Researcher: The surface this antibody Fv covers is a patch of helices and loops, rich in arginine, on an AraC family transcriptional regulator from Betaproteobacteria.

The target sequence is: MFLLLTYTRLGTDDIDKLQRARDLMQSHMDRALTIAYLSAAVGMNECKFKQGFRELFGAPPHRFLQELRMRRAWTLLESGSRVAQAAYAVGYEHPANFSVAFTRYFGRTPKSVR

The starting Fv is: VH: QVQLQESGPGLVAPSQSLSITCTVSGFSLTSYLVNWVRQPPGKGLEWLGMISGDGSTYYNSALKSRLSISKDNSKSQVFLKMNSLHTDDTARYYCAREHDNALDYWGQGTTVTVSS VL: DIVLTQSPASLSASVGETVTITCRASGNIESYLAWYQQKQGKSPQLLVYYADELADGVPSRFSGSGSGTQYSLKINSLQPDDFGSYYCQHAYTATMTFGGGTKLEIK

Backbone model:
């Protein structure tokens, strides 16, 4: 659906590559996912990757990844995961930093969701 | 229209406590984080702490033993208390709203001078 | 604790020039970096968040860039109204930290 809305500057190959980058974020959000890594993984230069990603998905790659991580963390906490387990699952090395990030994003602590 | 306004004592003696009130309008304290930041005369910005929508607090680690942040959601007020004041605590004190990991609206600040 | 080091501490430039201010973090902050402008006697104002996103109402001559530990604020075609101090700030850990500031003086 979203593919068709953004579209005059991106070819179909570019859209496919950007969608693969999104899929990589979803499947590997527990890893350090830099612009350099993501752009190389899908065969785009970094500048085109950042611009195209923003045009296609409506947000920069780092903001989009944060949203994916926070939404996944919420689901894990609702399902009974411990705070540290949720933090590691979404790519935070330190549960304390995760807890702050979660609270900043949702306005509620991870404990309040469990 | 989002607004924040600080109200504090102006002049305070050393060893006493500082209390500052941040009155907000245009947004709910249950939906946004509020941060406290201070700026000594001629110097840079120093983060003091924050309070989240659900009332959780986080503090600057160097100042944590002397700081307390609280709020009253129904009055749209956030409170900063700092104990055991030193002359080095002389600064302009700001409250600021946090959104998207940045401080998007700031109060005008209130100057507190700690002097005997 | 993550320390932000801004450079230069002060900078003089003429109207119409382009300047760049840098902010180096002591550890990876994953683009959770903001830039603020503070004019003499006024409160700080948000310019950039997420390293490269312009806040609403900020002129396009301002731009942010960077990732990891290295970040920059660029001001194209300086205007007289751009005079003041600039601060970077991260929100990656529980303790927000500001850089030491850069004072921009218009010649």
């Amino acid at each position: 659906m979203f593919l068709l809305l953004t579209y005059t500057r991106l070819g179909t190959d570019d859209i496919d590559k950007l969608q693969r980058a999104r899929d990589l974020m979803q499947s590997h959000m527990d890893r350090a996912l830099t612009i350099a890594y993501l752009s190389a993984a899908v065969g785009m230069n970094e500048c085109k990757f950042k611009q195209g990603f923003r045009e296609l998905f409506g947000a920069p790659p780092h903001r989009f990844l944060q949203e994916l991580r926070m939404r996944r963390a919420w689901t894990l906490l609702e399902s009974g995961s411990r705070v540290a387990q949720a933090a590691y699952a979404v790519g935070y090395e330190h549960p304390a930093n995760f807890s702050v990030a979660f609270t900043r994003y949702f306005g509620r602590t991870p404990k309040s969701v469990r | 229209q989002v607004q924040l306004q600080e109200s504090g004592p102006g002049l305070v003696a050393p060893s006493q406590s500082l209390s500052i009130t941040c009155t907000v309008s245009g947004f709910s304290l249950t939906s946004y984080l509020v941060n406290w930041v201070r700026q000594p005369p001629g110097k840079g910005l120093e983060w003091l702490g924050m309070i989240s929508g659900d009332g959780s607090t986080y503090y600057n680690s160097a100042l944590k033993s002397r700081l307390s942040i609280s709020k009253d959601n129904s009055k749209s007020q956030v409170f900063l208390k700092m104990n055991s004041l030193h002359t080095d605590d002389t600064a302009r004190y700001y409250c600021a709203r946090e959104h998207d990991n940045a401080l998007d609206y700031w109060g005008q600040g209130t100057t507190v001078t700690v002097s005997s | 604790d993550i320390v932000l080091t801004q450079s230069p501490a002060s900078l003089s430039a003429s109207v119409g020039e382009t300047v760049t201010i840098t902010c180096r973090a002591s550890g990876n902050i994953e683009s959770y970096l903001a830039w603020y402008q503070q004019k003499q006697g006024k409160s700080p104002q948000l310019l950039v968040y997420y390293a490269d996103e312009l806040a609403d109402g900020v002129p396009s001559r301002f731009s942010g860039s960077g990732s990891g530990t290295q970040y920059s604020l660029k001001i194209n075609s300086l205007q007289p109204d751009d005079f003041g101090s600039y601060y970077c700030q991260h929100a990656y850990t529980a303790t927000m930290t500001f850089g030491g500031g850069t004072k921009l003086e218009i010649k």

How do they meet?

Modeller: Every structure and binding effect here is computed, not measured. Numbering is sequential along each chain rather than by an antibody scheme, and residues without a chain label are the target's.

Heavy-chain Glu98 forms a salt bridge with target Arg104, which heavy-chain Leu33 and light-chain Met96 also touch. CDR-H2 follows the target loop from Gly107 to Thr109. Light-chain tyrosines cover target His62, Arg63 and Gln66, while light-chain acids pair with target Arg54 and Arg69. Each variant is compared with the reference, the best design so far.

Researcher: Is light-chain Glu53→Asp with Met96→Leu predicted to strengthen or weaken binding?

Modeller: Predicted to weaken it. Light-chain Glu53 bridges to Arg54 and touches Pro60 and Arg63, and the shorter aspartate may lack the reach. Leucine also reshapes a neighbour of Arg104. The variant has no reliable pose, so neither explanation can be checked.

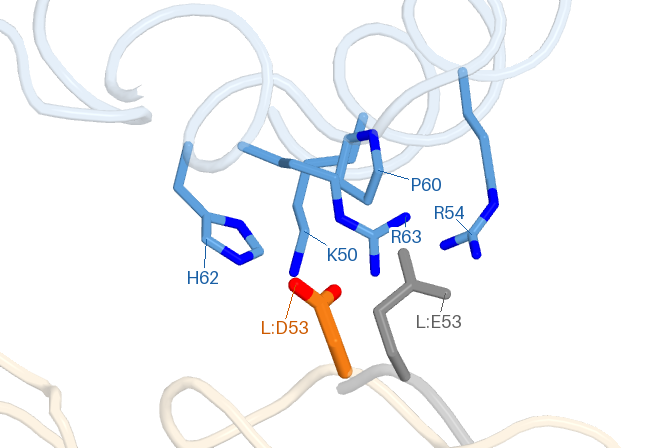
Light-chain Glu53→Asp near target Arg54, Pro60 and Arg63, with the old side chain gray, the new one orange and target residues blue. Dashes in these pictures mark polar contacts in a single prediction; the description keeps to bonds found in a majority of the models.

Researcher: So if I introduce heavy-chain Leu33→Met, Glu98→Pro and Asn101→Ser with light-chain Glu30→Tyr, does binding go down?

Modeller: Yes, predicted binding drops, and the Fv's placement is uncertain. The acids that pair with Arg104 and Arg69 are both gone, plausibly a cost on such a positive surface.

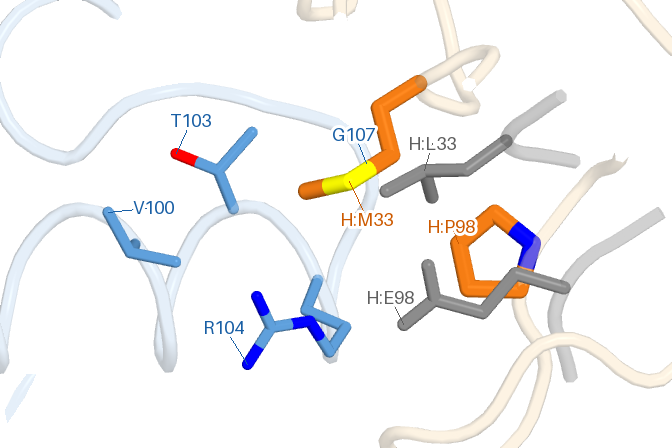
Heavy-chain Leu33→Met and Glu98→Pro beside target Thr103 and Arg104.

Researcher: With heavy-chain Ser52→Arg and Gly53→Phe, plus light-chain Tyr32→Arg and Glu53→Lys, does it hold on as well as before?

Modeller: No, it is predicted to hold on less well. No trustworthy pose emerges, but the added positive charges may repel the target's arginines, especially where lysine replaces a partner of Arg54.

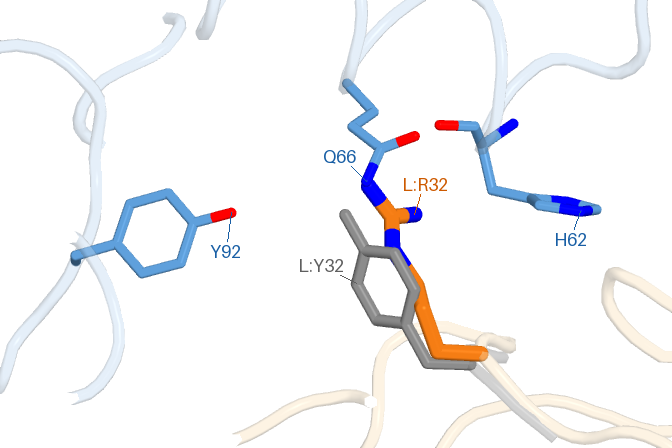
Light-chain Tyr32→Arg, laid onto the reference pose, near target His62, Gln66 and Tyr92.

Researcher: Is heavy-chain Leu33→Asn with light-chain Thr93→Ser and Thr95→Ser an upgrade?

Modeller: Yes, a predicted upgrade, and it becomes the reference. In CDR-H1, leucine only rests against Arg104, whereas asparagine's amide hydrogen-bonds to its backbone. Light-chain Ser93 loses threonine's hydrogen bond to Arg104, but light-chain Ala94 gains one; light-chain position 95 makes no lasting contact. The new bonds may outweigh the loss of light-chain Asp52's bridge to Arg54, though no mutation is isolated.

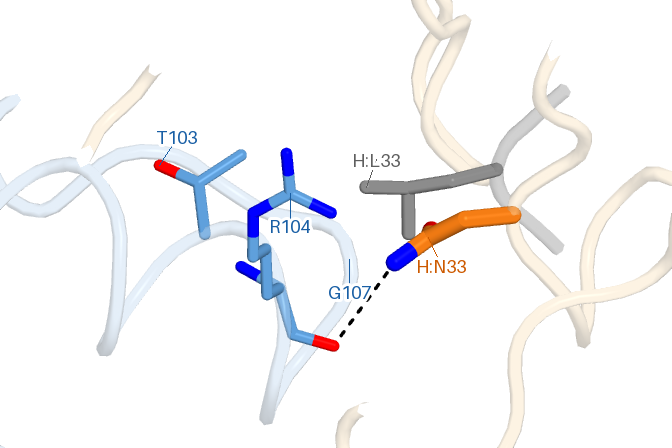
Heavy-chain Leu33→Asn beside target Thr103, Arg104 and Gly107.

Researcher: Summarise the binding consequence of heavy-chain Asp54→Glu with light-chain Glu30→Asp.

Modeller: Enhanced binding is predicted, and both carry forward. The longer heavy-chain Glu54 keeps the backbone bond to Gly107 and now also rests against it, while heavy-chain Ser52 gains a bond to that backbone. Light-chain Asp30 loses the Arg69 bridge, so the closer CDR-H2 fit seems the likelier benefit.

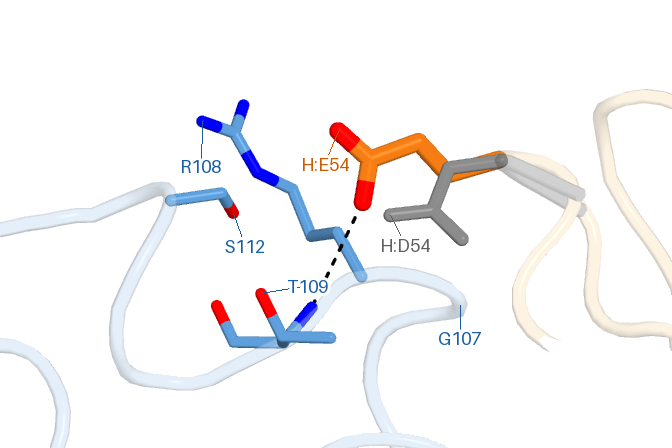
Heavy-chain Asp54→Glu beside target Gly107, Arg108 and Thr109.

Researcher: Does heavy-chain Glu54→Asp with light-chain Tyr50→Leu strengthen or weaken binding?

Modeller: It is predicted to weaken it. In CDR-L2, leucine still touches Arg63 but loses tyrosine's contact with His62 and hydrogen bond to Gln66. Heavy-chain Ser52 also releases Gly107. Regained bonds to Thr109 and Arg69 apparently do not compensate.

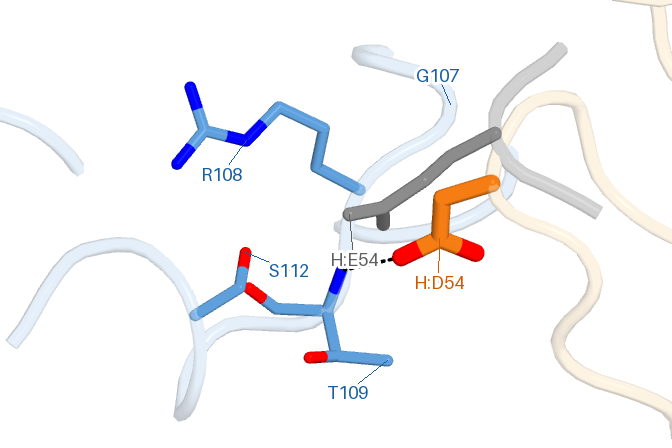
Heavy-chain Glu54→Asp beside target Gly107, Arg108 and Thr109.

Researcher: If I introduce heavy-chain Gly53→Asp and light-chain Ser93→Asn, does binding go down?

Modeller: Yes, predicted binding drops sharply. Both positions only graze the target before and after, but heavy-chain Glu54 loses its backbone bond to Gly107. Glycine permits unusual backbone angles, so replacing it may distort CDR-H2.

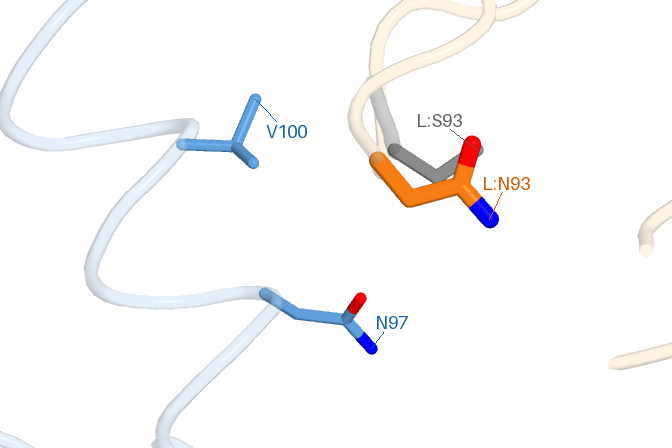
Light-chain Ser93→Asn near target Asn97 and Val100.

Researcher: Does the variant with heavy-chain Glu54→Asp and light-chain Glu53→Asp hold on as well?

Modeller: No, far less well in the prediction. Light-chain Asp53 still touches Pro60 but loses the Arg54 bridge, and heavy-chain Ser52 again loses its Gly107 bond. The charges are unchanged, which suggests that side-chain length matters.

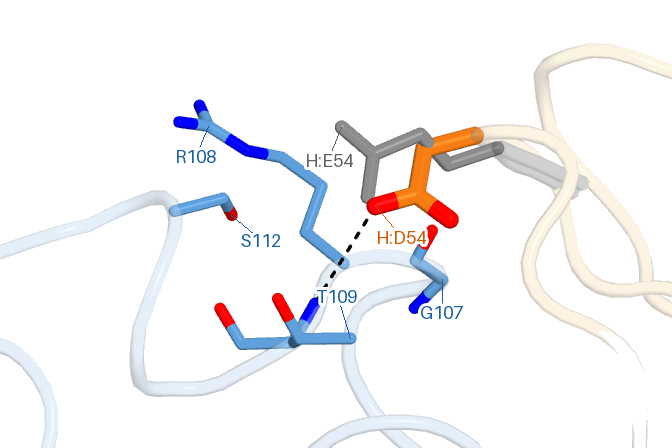
Heavy-chain Glu54→Asp with target Gly107, Arg108, Thr109 and Ser112.

Researcher: Are heavy-chain Ser31→Glu, Asn33→Leu, Glu54→Asp and His99→Glu an upgrade?

Modeller: No, a predicted downgrade. Neither new glutamate finds a steady partner, leucine cannot make asparagine's bond to the Arg104 backbone, and heavy-chain Asp100 loses a salt bridge with Arg63. Those losses seem to outweigh hydrogen bonds gained elsewhere, to Gln66, Arg104 and Thr109.

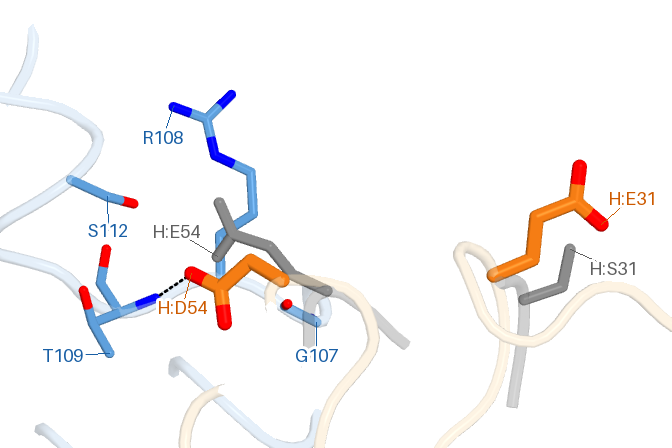
Heavy-chain Glu54→Asp and Ser31→Glu, shown with target Gly107, Arg108 and Thr109.

Researcher: Summarise the effect of heavy-chain Gly53→Leu and Asp100→Phe with light-chain Tyr49→Phe and Ser93→Gly.

Modeller: Greatly reduced predicted binding, with no dependable pose. Phenylalanine cannot replace the CDR-H3 salt bridge to Arg63, and the CDR-H2 glycine is again replaced; either could contribute. The two light-chain residues only brush the target in the reference.

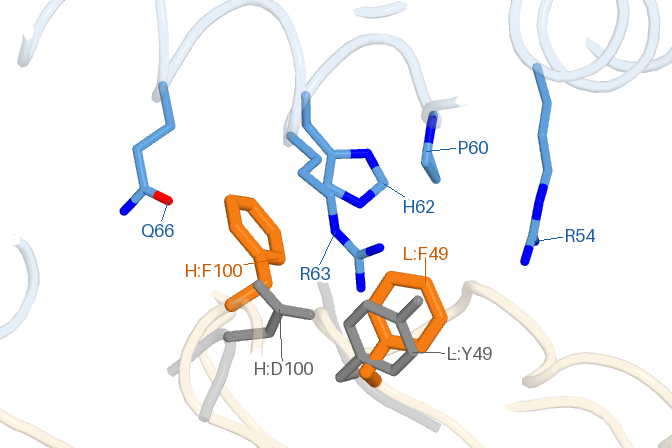
Heavy-chain Asp100→Phe and light-chain Tyr49→Phe near target Arg54 and Arg63.

Researcher: Is heavy-chain Ser56→Thr with light-chain Tyr50→His expected to strengthen or weaken binding?

Modeller: Expected to strengthen it, making this the reference. Threonine, with its extra methyl, sits against Thr103, which serine hardly reaches. Histidine keeps the His62 contact but gives up Arg63 and Gln66. Meanwhile light-chain Tyr32 engages His62 and Gln66, and the backbone of light-chain Asp30 bonds to His62. Perhaps the smaller ring lets CDR-L1 settle closer.

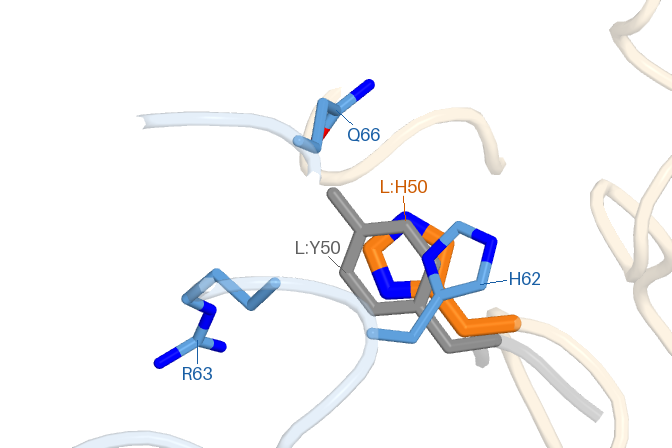
Light-chain Tyr50→His beside target His62, Arg63 and Gln66.

Researcher: So with heavy-chain Asn35→Tyr, Gly53→Gln and Asp100→Glu, plus light-chain Tyr32→Leu, does binding go down?

Modeller: Yes, computed binding falls steeply, and the new contacts are unresolved. Leucine lacks the hydroxyl of light-chain Tyr32, which hydrogen-bonds to target Gln66 and Tyr92. The larger heavy-chain residues might also crowd Arg104 and Gly107.

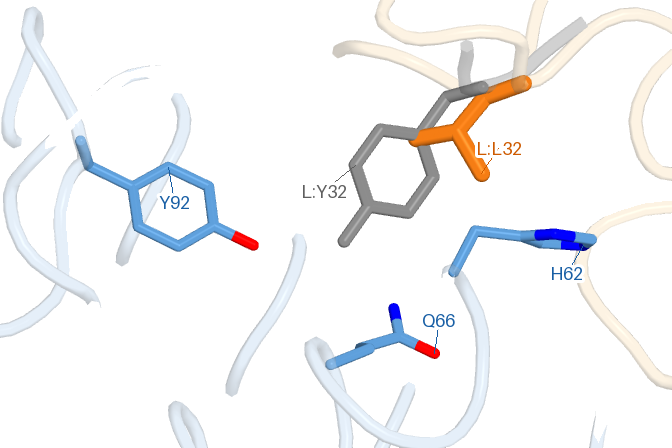
Light-chain Tyr32→Leu near target His62, Gln66 and Tyr92.

Researcher: Does it hold on as well with heavy-chain Met50→Glu and Glu54→Gln and light-chain Tyr32→His?

Modeller: No, its predicted hold is much weaker, and no convincing pose appears. Heavy-chain Met50 lies against Arg104, which already pairs with heavy-chain Glu98, so a second acid may be poorly accommodated. Glutamine removes a charge beside Arg108, and histidine may not reach tyrosine's partners.

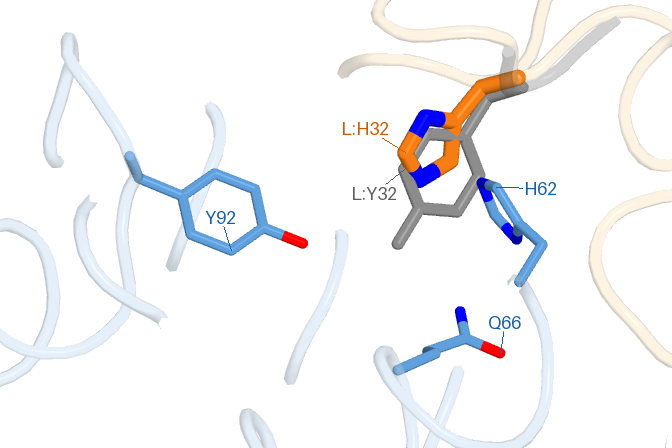
Light-chain Tyr32→His, laid onto the reference pose, near target His62, Gln66 and Tyr92.

Researcher: Are heavy-chain Ser52→Asn, Glu54→Ile and Tyr58→Ser an upgrade?

Modeller: No, a large predicted downgrade. In the reference these CDR-H2 residues cover Val100, Thr103, Gly107 and Arg108. Changing them together probably spoils that fit, though the variant's pose is too uncertain to show how.

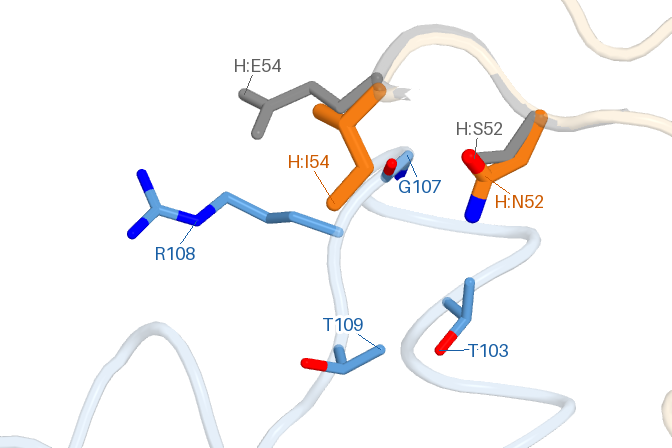
Heavy-chain Ser52→Asn and Glu54→Ile, laid onto the reference pose, near target Gly107 and Arg108.

Researcher: Summarise the consequence of heavy-chain Asn33→Ala, Thr56→Ser and Asp100→Asn with light-chain Met96→Leu.

Modeller: Greatly reduced modelled binding. The Fv sits differently, with heavy-chain Ala33 against target Gly80 and light-chain Leu96 against target Arg82. Altering the partners of Arg104, Thr103 and Arg63 together may leave too little to anchor the original pose.

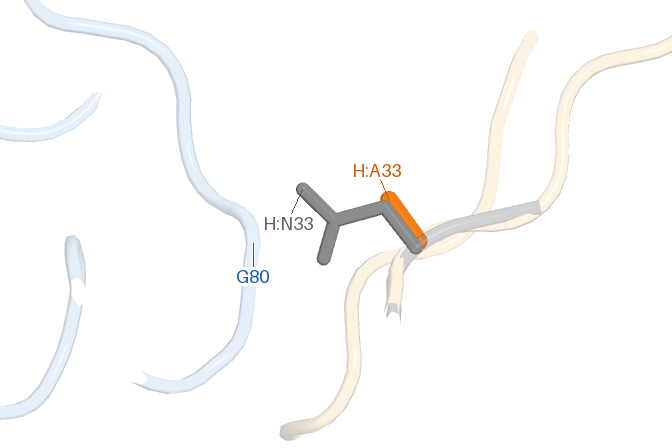
Heavy-chain Asn33→Ala near target Gly80, with the reference binder laid onto the variant's pose.

Researcher: Do heavy-chain Tyr58→Lys and Asn101→Arg with light-chain Tyr32→His and Tyr92→Phe strengthen or weaken binding?

Modeller: They are predicted to weaken it greatly, leaving no credible pose. Heavy-chain Asn101 and light-chain Tyr32 both hydrogen-bond to Gln66 in the reference. Disturbing that pair while adding positive charge against a basic surface is a plausible cause.

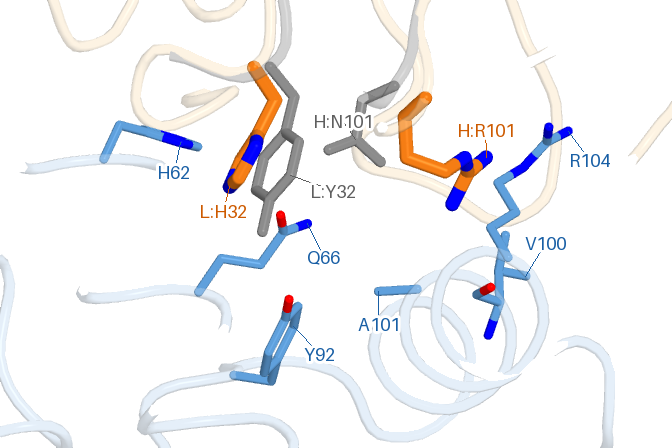
Light-chain Tyr32→His and heavy-chain Asn101→Arg, laid onto the reference pose, near target His62, Gln66 and Arg104.

Researcher: If I introduce heavy-chain Gly55→Ala, Tyr58→Leu, His99→Lys and Leu103→Phe, does binding go down?

Modeller: No, predicted binding goes up, and these are kept. Heavy-chain Leu58 trades tyrosine's contacts with Val100 and Thr103 for packing against Arg104. Heavy-chain Asn35 gains a hydrogen bond to Arg104 and heavy-chain Thr56 one to Gly107, while light-chain Ala94 and heavy-chain Glu54 lose theirs. The other mutated residues have no steady contact, so any contribution from them is unexplained.

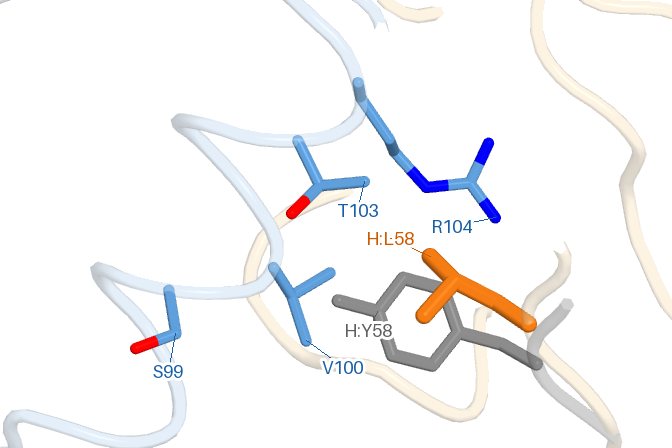
Heavy-chain Tyr58→Leu beside target Val100, Thr103 and Arg104.

Researcher: Which design is best overall?

Modeller: That last variant, with a confidently modelled interface and far better predicted binding than the start. It carries heavy-chain Leu33→Asn, Asp54→Glu, Gly55→Ala, Ser56→Thr, Tyr58→Leu, His99→Lys and Leu103→Phe, with light-chain Glu30→Asp, Tyr50→His, Thr93→Ser and Thr95→Ser.

Its sequence is: VH: QVQLQESGPGLVAPSQSLSITCTVSGFSLTSYNVNWVRQPPGKGLEWLGMISGEATTLYNSALKSRLSISKDNSKSQVFLKMNSLHTDDTARYYCAREKDNAFDYWGQGTTVTVSS VL: DIVLTQSPASLSASVGETVTITCRASGNIDSYLAWYQQKQGKSPQLLVYHADELADGVPSRFSGSGSGTQYSLKINSLQPDDFGSYYCQHAYSASMTFGGGTKLEIK

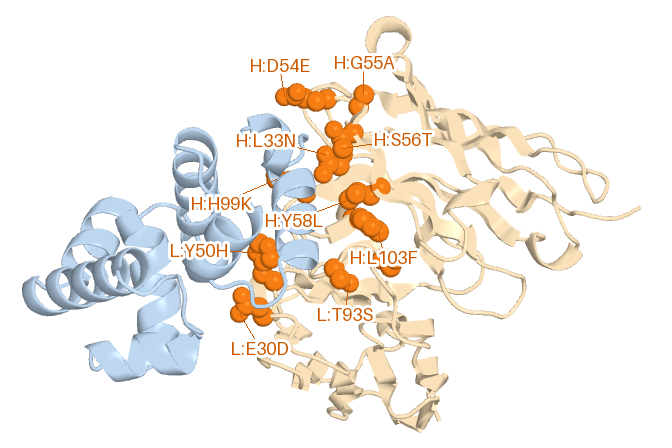
The whole final complex, with the target pale blue, the binder pale orange and side chains that differ from the start as orange spheres.

Researcher: What does this target want from a binder?

Modeller: The mutations come in groups, so individual preferences are inferences. The predictions favor enclosing target Arg104 with an acid (heavy-chain Glu98), amides (heavy-chain Asn33 and Asn35) and nonpolar side chains (heavy-chain Met50 and Leu58, light-chain Met96). Along the target's Gly107 loop, they favor heavy-chain Ser52 and Thr56 as small hydrogen-bond partners, with heavy-chain Gly53 and Glu54 between them.

Target His62 and Gln66 suit the rings of light-chain Tyr32 and His50 and the amide of heavy-chain Asn101. The surrounding positive charges call for well-placed acids: heavy-chain Asp100 for Arg63, light-chain Glu53 for Arg54, light-chain Asp52 for Lys50, and light-chain Asp30, which reaches Arg69 in the final model.

The predictions disfavor replacing heavy-chain Gly53, heavy-chain Asp100 or light-chain Tyr32, shortening heavy-chain Glu54 or light-chain Glu53, and putting positive charge at positions that touch the target.